Researcher: How does a small helical binder grip a surface rich in tryptophans, whose broad rings invite nonpolar packing but also carry a hydrogen-bond donor? That is the problem posed by this peptidoglycan binding-like domain-containing protein from Streptomyces.

Target: MRLLTRTIVTLTAAAGLAAGSLTGASAGFAATAPAAHPAATSRTAVPLATVNLGLNATQAGYVQCWLKANWGYTGRIDGELGTNSWKAFQRNLRTHWGYTGAIDGEVGGGTVSALQRLLRNWGYTGAIDGIAGSGTQAAFKQFAGGCAGWC

Starting binder: DEEVKKLKRKYKRHIRKAMKTLNAAKRKVLRGYLKLIEAAKSVDEAFALMMKLMPIMAKFKKEEQQ

This is the structural model for those sequences.
């Protein structure tokens, strides 16, 4: 019986919830700790939305290295472009690429449009349409590769 | 203008680090960019030079791994 709360049991938390009691029918674990991780299980429990736009964790980590070196990112290099990563990126996009929105870490159409202008330096040839489609994601992967030296 | 000087030092350090793993022809290209960055008069100019250089450096690094 999963006192271990399968609700959101993932890595450490899941592994740690096995109480010695077994069967307690486990009802009501509303208290899901903030241990939410992007386990690709349609979880949205993390208040900090991770938006990697097609990058794997290594590639996203490279971008974080560049953000930490140049744009005030203070978090860990964890391969998860969350709100703080995107706030740092928005500072670059506002300074150099025409982003006019808030520094709020939200990856909306304005953020993606400014990113696409940056990505024109990385092989993006599509429209500046604010939609992170396959061409945008492919160029973003190239940009991430260019960021690796900042690690 | 302390901001521009600080940015130039950071960019030059980054470029010199990359040069350590490149052949002589590729190092010559990057030395050209070092001169351009040193001559830059503003943060925007230095950033634009670095943005042009980063894909070149990524290409060079990839070629060295082959």
């Amino acid at each position: 019986m999963r006192l271990l709360t399968r609700t959101i049991v993932t890595l450490t938390a899941a592994a740690g919830l096995a109480a010695g009691s077994l069967t307690g029918a486990s009802a009501g674990f509303a208290a899901t700790a903030p241990a939410a991780h992007p386990a690709a299980t349609s979880r949205t429990a993390v208040p900090l939305a991770t938006v990697n736009l097609g990058l794997n964790a290594t590639q996203a980590g490279y971008v974080q290295c560049w953000l930490k070196a140049n744009w005030g990112y203070t978090g860990r290099i964890d391969g998860e472009l969350g709100t703080n990563s995107w706030k740092a990126f928005q500072r670059n996009l506002r300074t150099h690429w025409g982003y006019t929105g808030a520094i709020d870490g939200e990856v909306g159409g304005g953020t993606v449009s400014a990113l696409q202008r940056l990505l024109r330096n990385w092989g993006y040839t599509g429209a500046i349409d604010g939609i992170a489609g396959s061409g945008t994601q492919a160029a973003f992967k190239q940009f991430a590769g260019g960021c690796a030296g900042w690690c | 203008d302390e901001e521009v000087k600080k940015l130039k030092r950071k960019y030059k350090r980054h470029i010199r680090k990359a040069m350590k793993t490149l052949n002589a022809a590729k190092r010559k290209v990057l030395r050209g960019y070092l001169k351009l960055i040193e001559a830059a008069k503003s943060v925007d100019e230095a950033f634009a030079l670095m943005m042009k250089l980063m894909p070149i450096m990524a290409k060079f690094k990839k070629e060295e791994q082959q």

Modeller: All structures and outcomes here are computed, not measured, with each mutation's effect inferred from the predicted interface. Initially, the binder's first helix gathers Lys10, Tyr11 and His14 around target Trp150. Its third helix adds Met50 there, and lays Phe47, Met51, Met54 and Pro55 across a patch including target Trp97 and Trp122.

Researcher: Does a mutant with H14Y, P55D and K61R outperform the starting design?

Modeller: No, it is predicted to underperform badly. Binder Tyr14 keeps histidine's packing on target Gly149 and Trp150 but loses its hydrogen bond to Trp150. Asp55 puts a charge against target Trp122, and Met51 leaves target Trp97 and Asn121. These changes may outweigh Arg61's new hydrogen bond to the target's Gly145 backbone.

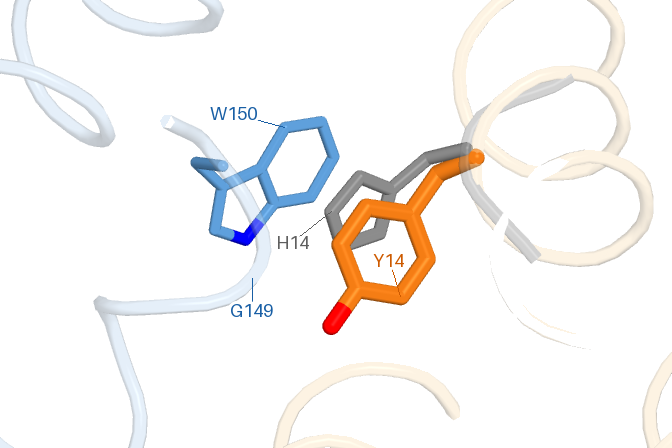
H14Y beside target Gly149 and Trp150, with the old side chain gray, the new one orange and target residues blue. Here and below, any dashes link polar atoms that lie close in one sampled model; only those that persist from model to model count as bonds in the text.

Researcher: What do K10M, D44K and M51K do to affinity?

Modeller: Predicted affinity falls sharply, and no reliable binding arrangement emerges. Binder Lys10 had hydrogen-bonded to the target's Ala69 backbone, which a methionine side chain cannot do. Met51 had rested on target Trp97 and Asn121, where a charge may be costly, while Asp44 only grazed target His96. The effects can't be separated.

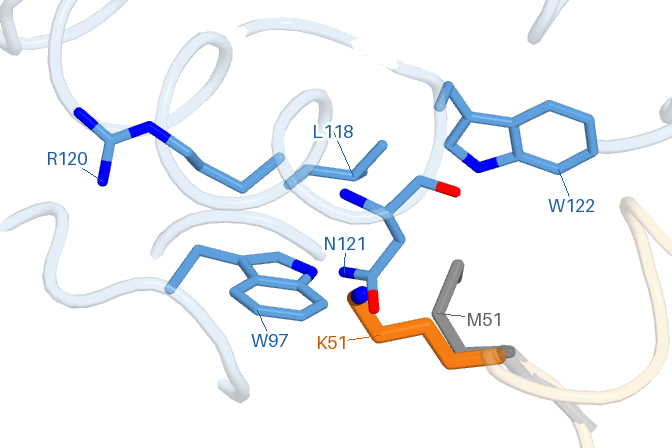
M51K overlaid on the earlier pose, near target Trp97, Asn121 and Trp122.

Researcher: Is H14F alone worse than the starting design?

Modeller: Yes, it is predicted to bind less well. Phenylalanine still covers target Gly149 and Trp150, but lacks histidine's ring nitrogens. Losing the hydrogen bond to Trp150 plausibly explains the cost in this setting.

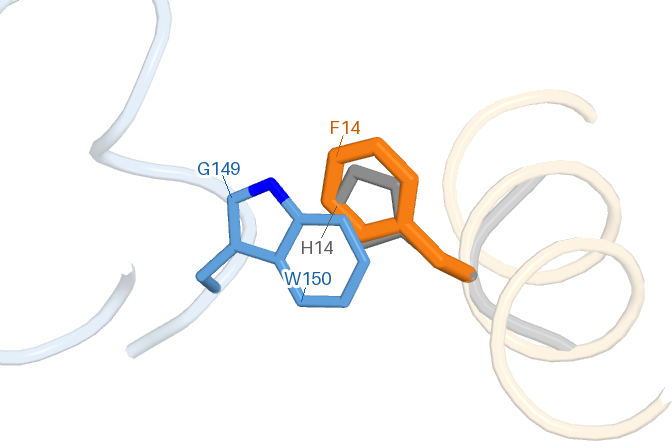
H14F beside target Gly149 and Trp150.

Researcher: Is K17W worth pursuing?

Modeller: No, modelled binding is far weaker. In the binder's first helix, Lys17 only brushed target Gly149 and Cys151. Tryptophan settles on Gly149, but binder His14 loses its hydrogen bond and Met51 leaves target Asn121, so the bulky ring may disturb the fit.

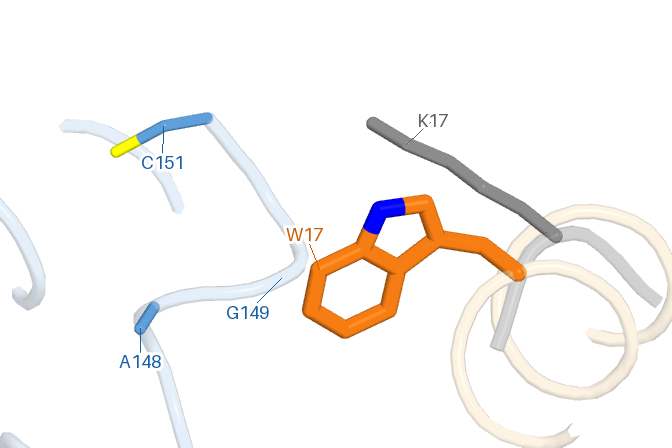
K17W near target Ala148, Gly149 and Cys151.

Researcher: Where does F47Y belong: stronger binder, weaker binder or no change?

Modeller: Stronger, as predicted, and it becomes the best design so far. The ring keeps phenylalanine's packing on target His96 and Trp97, adds Trp71, and hydrogen-bonds to Asn92 and Trp97. Its hydroxyl seems well suited to this partly polar pocket, although binder Met51 gives up contact with Trp97.

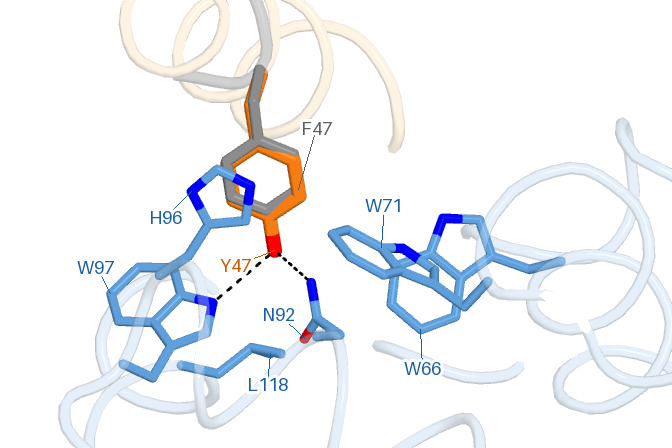
F47Y among target Trp71, Asn92, His96 and Trp97.

Researcher: Which binds more tightly, that design or its mutant with H14K, K17Y and A58P?

Modeller: The F47Y design, by a wide predicted margin. The mutant finds no convincing pose. It removes binder His14's ring from target Trp150, adds bulk at 17, and puts proline into the third helix where alanine skimmed target Gly145 and Gly146. Lost packing or a distorted helix could be responsible.

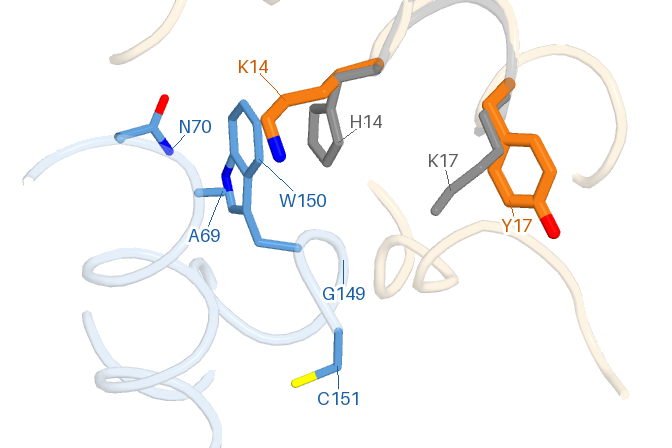
H14K and K17Y overlaid on the earlier pose, near target Gly149, Trp150 and Cys151.

Researcher: Do Y11H, H14Q and D44T together beat the best design so far?

Modeller: No, the prediction is much poorer, with no dependable pose. Binder Tyr11 and His14 both lay against target Trp150. A smaller ring and a flexible amide probably cover it less well, though the change at peripheral Asp44 may also contribute.

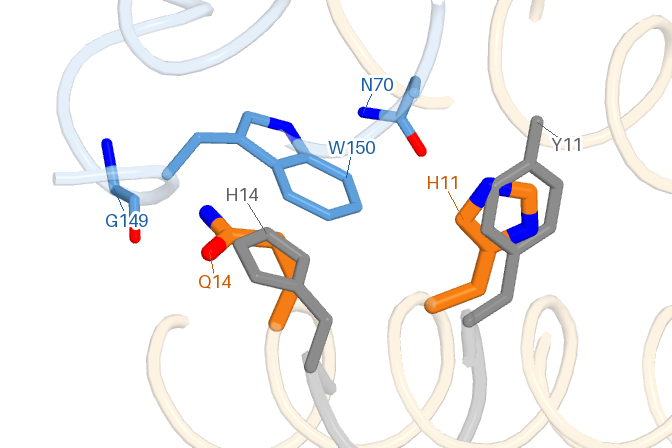
H14Q and Y11H near target Asn70, Gly149 and Trp150.

Researcher: How does H14F affect affinity now that the binder has Tyr47?

Modeller: There is no discernible predicted effect, so His14 stays. Here histidine packs on target Gly149 and Trp150 without a steady hydrogen bond, so phenylalanine may have less to lose than before. Binder Lys17 gains a hydrogen bond to the Gly149 backbone and Met51 regains target Trp97, while Met50 leaves Trp150.

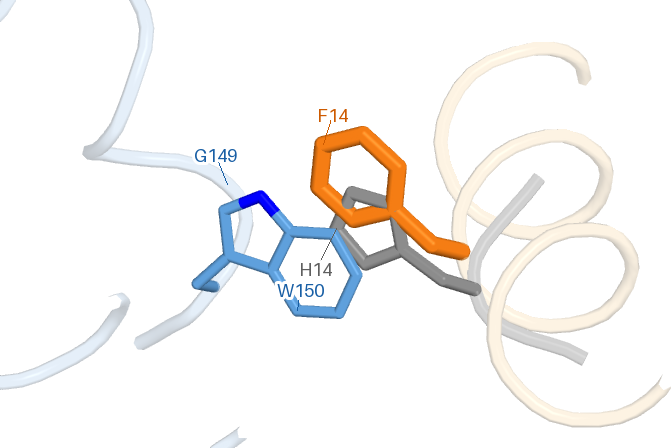
H14F next to target Gly149 and Trp150.

Researcher: Is K62R worse than the best design so far?

Modeller: No, predicted binding is comparable. Near the end of the binder's third helix, neither lysine nor arginine makes lasting contact with the target, and the charge is unchanged. Lys62 stays.

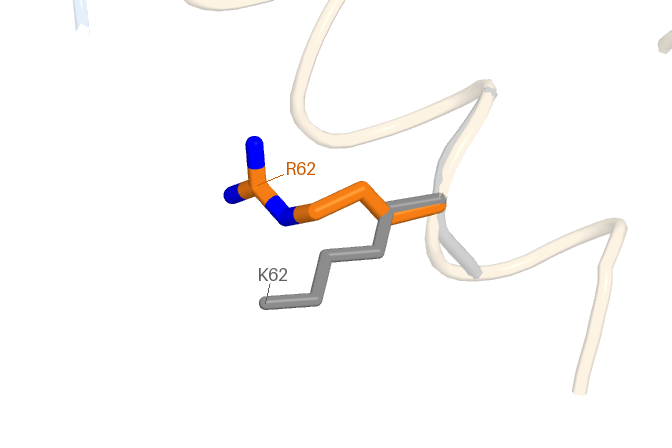
K62R, with no target residue close enough to be drawn.

Researcher: Is Y47I worth taking forward?

Modeller: Not for binding, which is predicted to be about the same. Isoleucine keeps target Trp71 and His96 but loses Trp97 and both hydrogen bonds. Binder Met51 picks up target Trp66 and Trp97, and Ala58 reaches target Trp122, perhaps compensating. Tyr47 stays, but its hydrogen bonds appear replaceable.

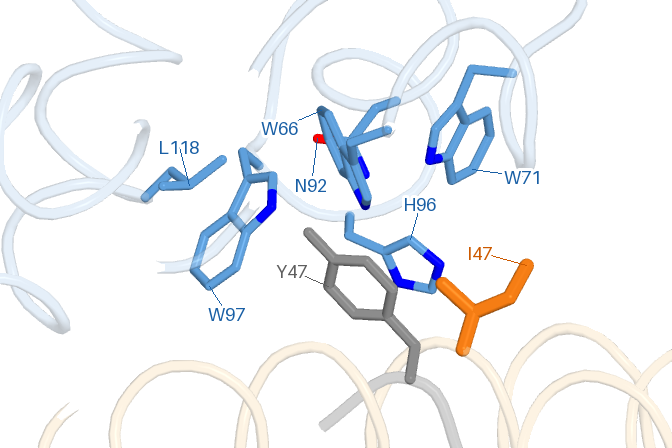
Y47I among target Trp71, Asn92, His96 and Trp97.

Researcher: Is D44E stronger, weaker or unchanged?

Modeller: Essentially unchanged in the prediction. Glutamate keeps the charge and, despite its longer reach, only grazes target His96, as aspartate did. Binder Asp44 stays.

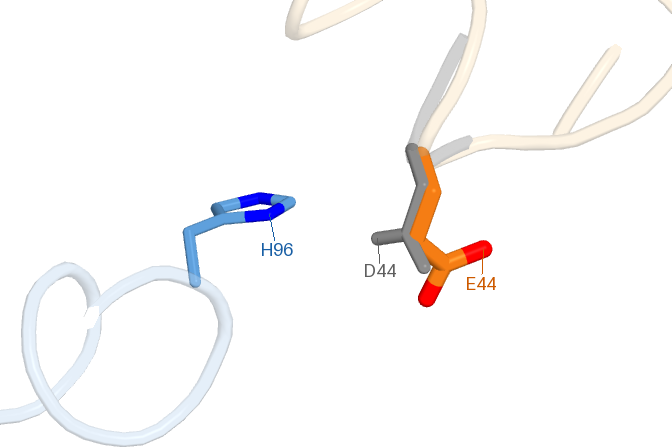
D44E near target His96.

Researcher: Which holds on better, a mutant with K10R, Y47K and M51K or the best design so far?

Modeller: The existing design is predicted to bind far better, and the mutant has no credible pose. Lysines replace binder Tyr47 in its aromatic pocket and Met51, which now rests on target Trp122. Burying two charges is probably costly, although arginine could also upset Lys10's contacts with target Ala69 and Trp150.

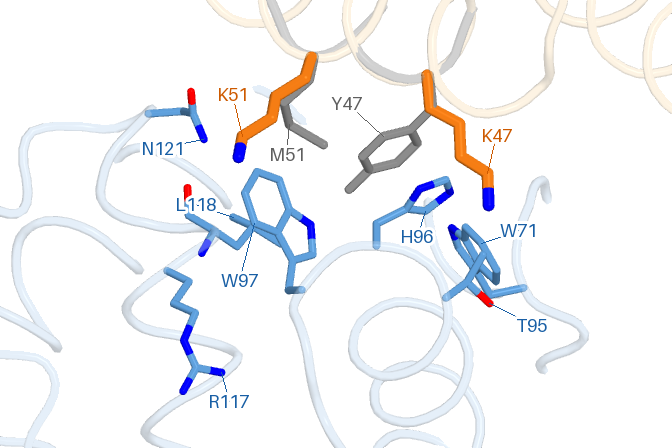
Y47K and M51K overlaid on the earlier pose, near target Trp71, His96, Trp97 and Leu118.

Researcher: Does H14Y alone outperform the best design so far?

Modeller: No, it underperforms in the prediction. Tyrosine keeps the packing on target Gly149 and Trp150, while binder Met50 loses Trp150. That also happened with phenylalanine at no apparent cost, so the contacts don't explain the difference.

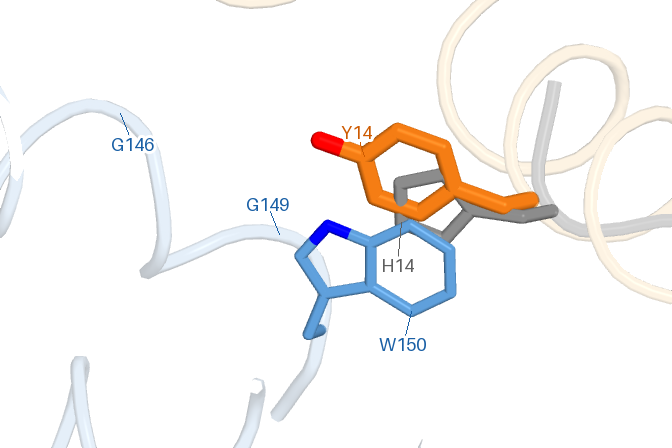
H14Y near target Gly146, Gly149 and Trp150.

Researcher: What is the effect of Y47F, M51A and P55M?

Modeller: Computed affinity drops steeply, and the pose becomes uncertain. The binder loses Tyr47's hydroxyl, while both residues lying on target Trp122 change. Shrinking Met51 to alanine may leave a gap, but no mutant tests that alone.

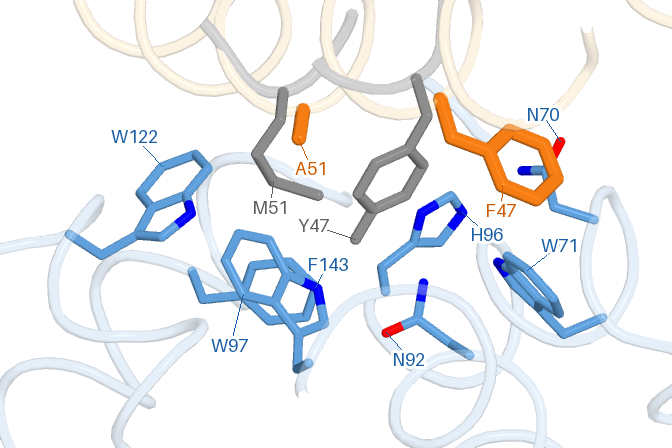
Y47F and M51A near target Trp71, Asn92, Trp97 and Trp122.

Researcher: Is a mutant with H14F, P55R and K62R worse than the best design so far?

Modeller: No, it is predicted to bind better, and all three mutations carry forward. Binder Phe14 keeps the packing on target Gly149 and Trp150. Arg55 lies along target Trp122 and Asn121, where proline touched only Trp122, and Arg62 just reaches target Gln142. H14F and K62R were each neutral on the Tyr47 design, which points toward arginine's long side chain at 55, though the gain could depend on the combination.

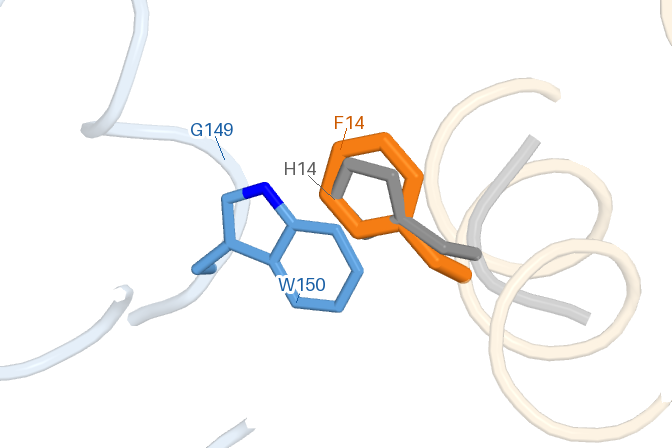
H14F against target Gly149 and Trp150.

Researcher: Is V43E worth pursuing on that design?

Modeller: Not for affinity, which is modelled as about equal. Binder Val43 scarcely touched target His96, and glutamate makes no stable contact, so this edge position seems to tolerate a charge. Val43 stays.

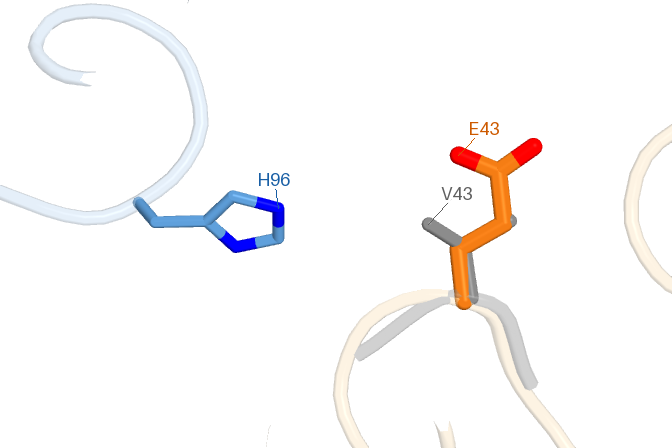
V43E near target His96.

Researcher: And F14H, Y47H and R55P together: stronger, weaker or no change?

Modeller: Much weaker by prediction, and the binder shifts. Its His14 hydrogen-bonds to target Trp150 and Tyr11 gains a bond to target Asn70. But Pro55 loses target Asn121, Met51 trades target Phe143 for Trp66, and His47 keeps only target Trp71, without tyrosine's hydrogen bonds. Since His14 and Pro55 served well earlier, the smaller, more polar ring at 47 is the likeliest cause, though the reversions may contribute.

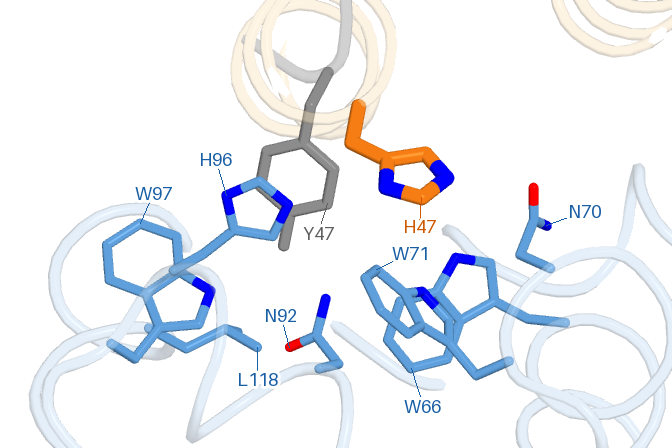
Y47H among target Trp71, Asn92, His96 and Trp97.

Researcher: Which design is best overall, and what does this target want?

Modeller: The best carries H14F, F47Y, P55R and K62R. It is predicted to bind far better than the start, with a confidently modelled interface.

Final binder: DEEVKKLKRKYKRFIRKAMKTLNAAKRKVLRGYLKLIEAAKSVDEAYALMMKLMRIMAKFKREEQQ

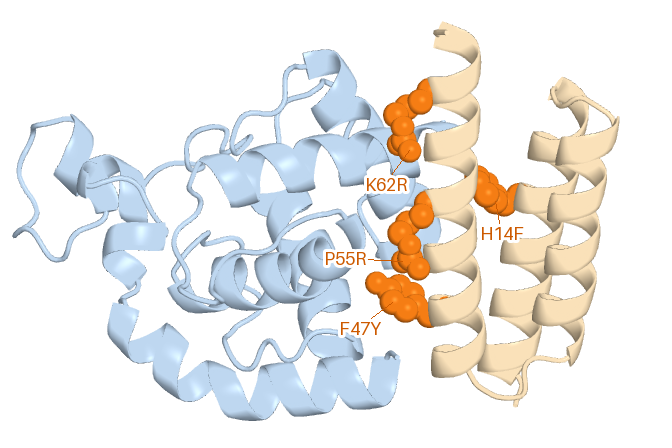
The final complex, with the target pale blue, the binder pale orange and side chains that differ from the start as orange spheres.

Modeller: The predictions favor surrounding target Trp150 with binder Lys10, Tyr11, Met50 and a ring at 14, with Lys10 also bonding to the target's Ala69 backbone. At 14, phenylalanine matches histidine once Tyr47 is present, while tyrosine does worse.

On the third helix, they favor tyrosine at 47, packing among target Trp71, His96 and Trp97 and bonding to Asn92 and Trp97, although isoleucine does about as well. Binder Met51 and Met54 supply long, flexible nonpolar side chains around target Trp122, and Arg55 extends the contact to target Asn121. Binder positions 43, 44 and 62 tolerate the single changes tried.

The predictions disfavor tryptophan at binder position 17. With less certainty, because these came in combinations, they also argue against lysine or histidine at 47, lysine or alanine at 51, aspartate at 55, proline at 58, and giving up the ring at 14.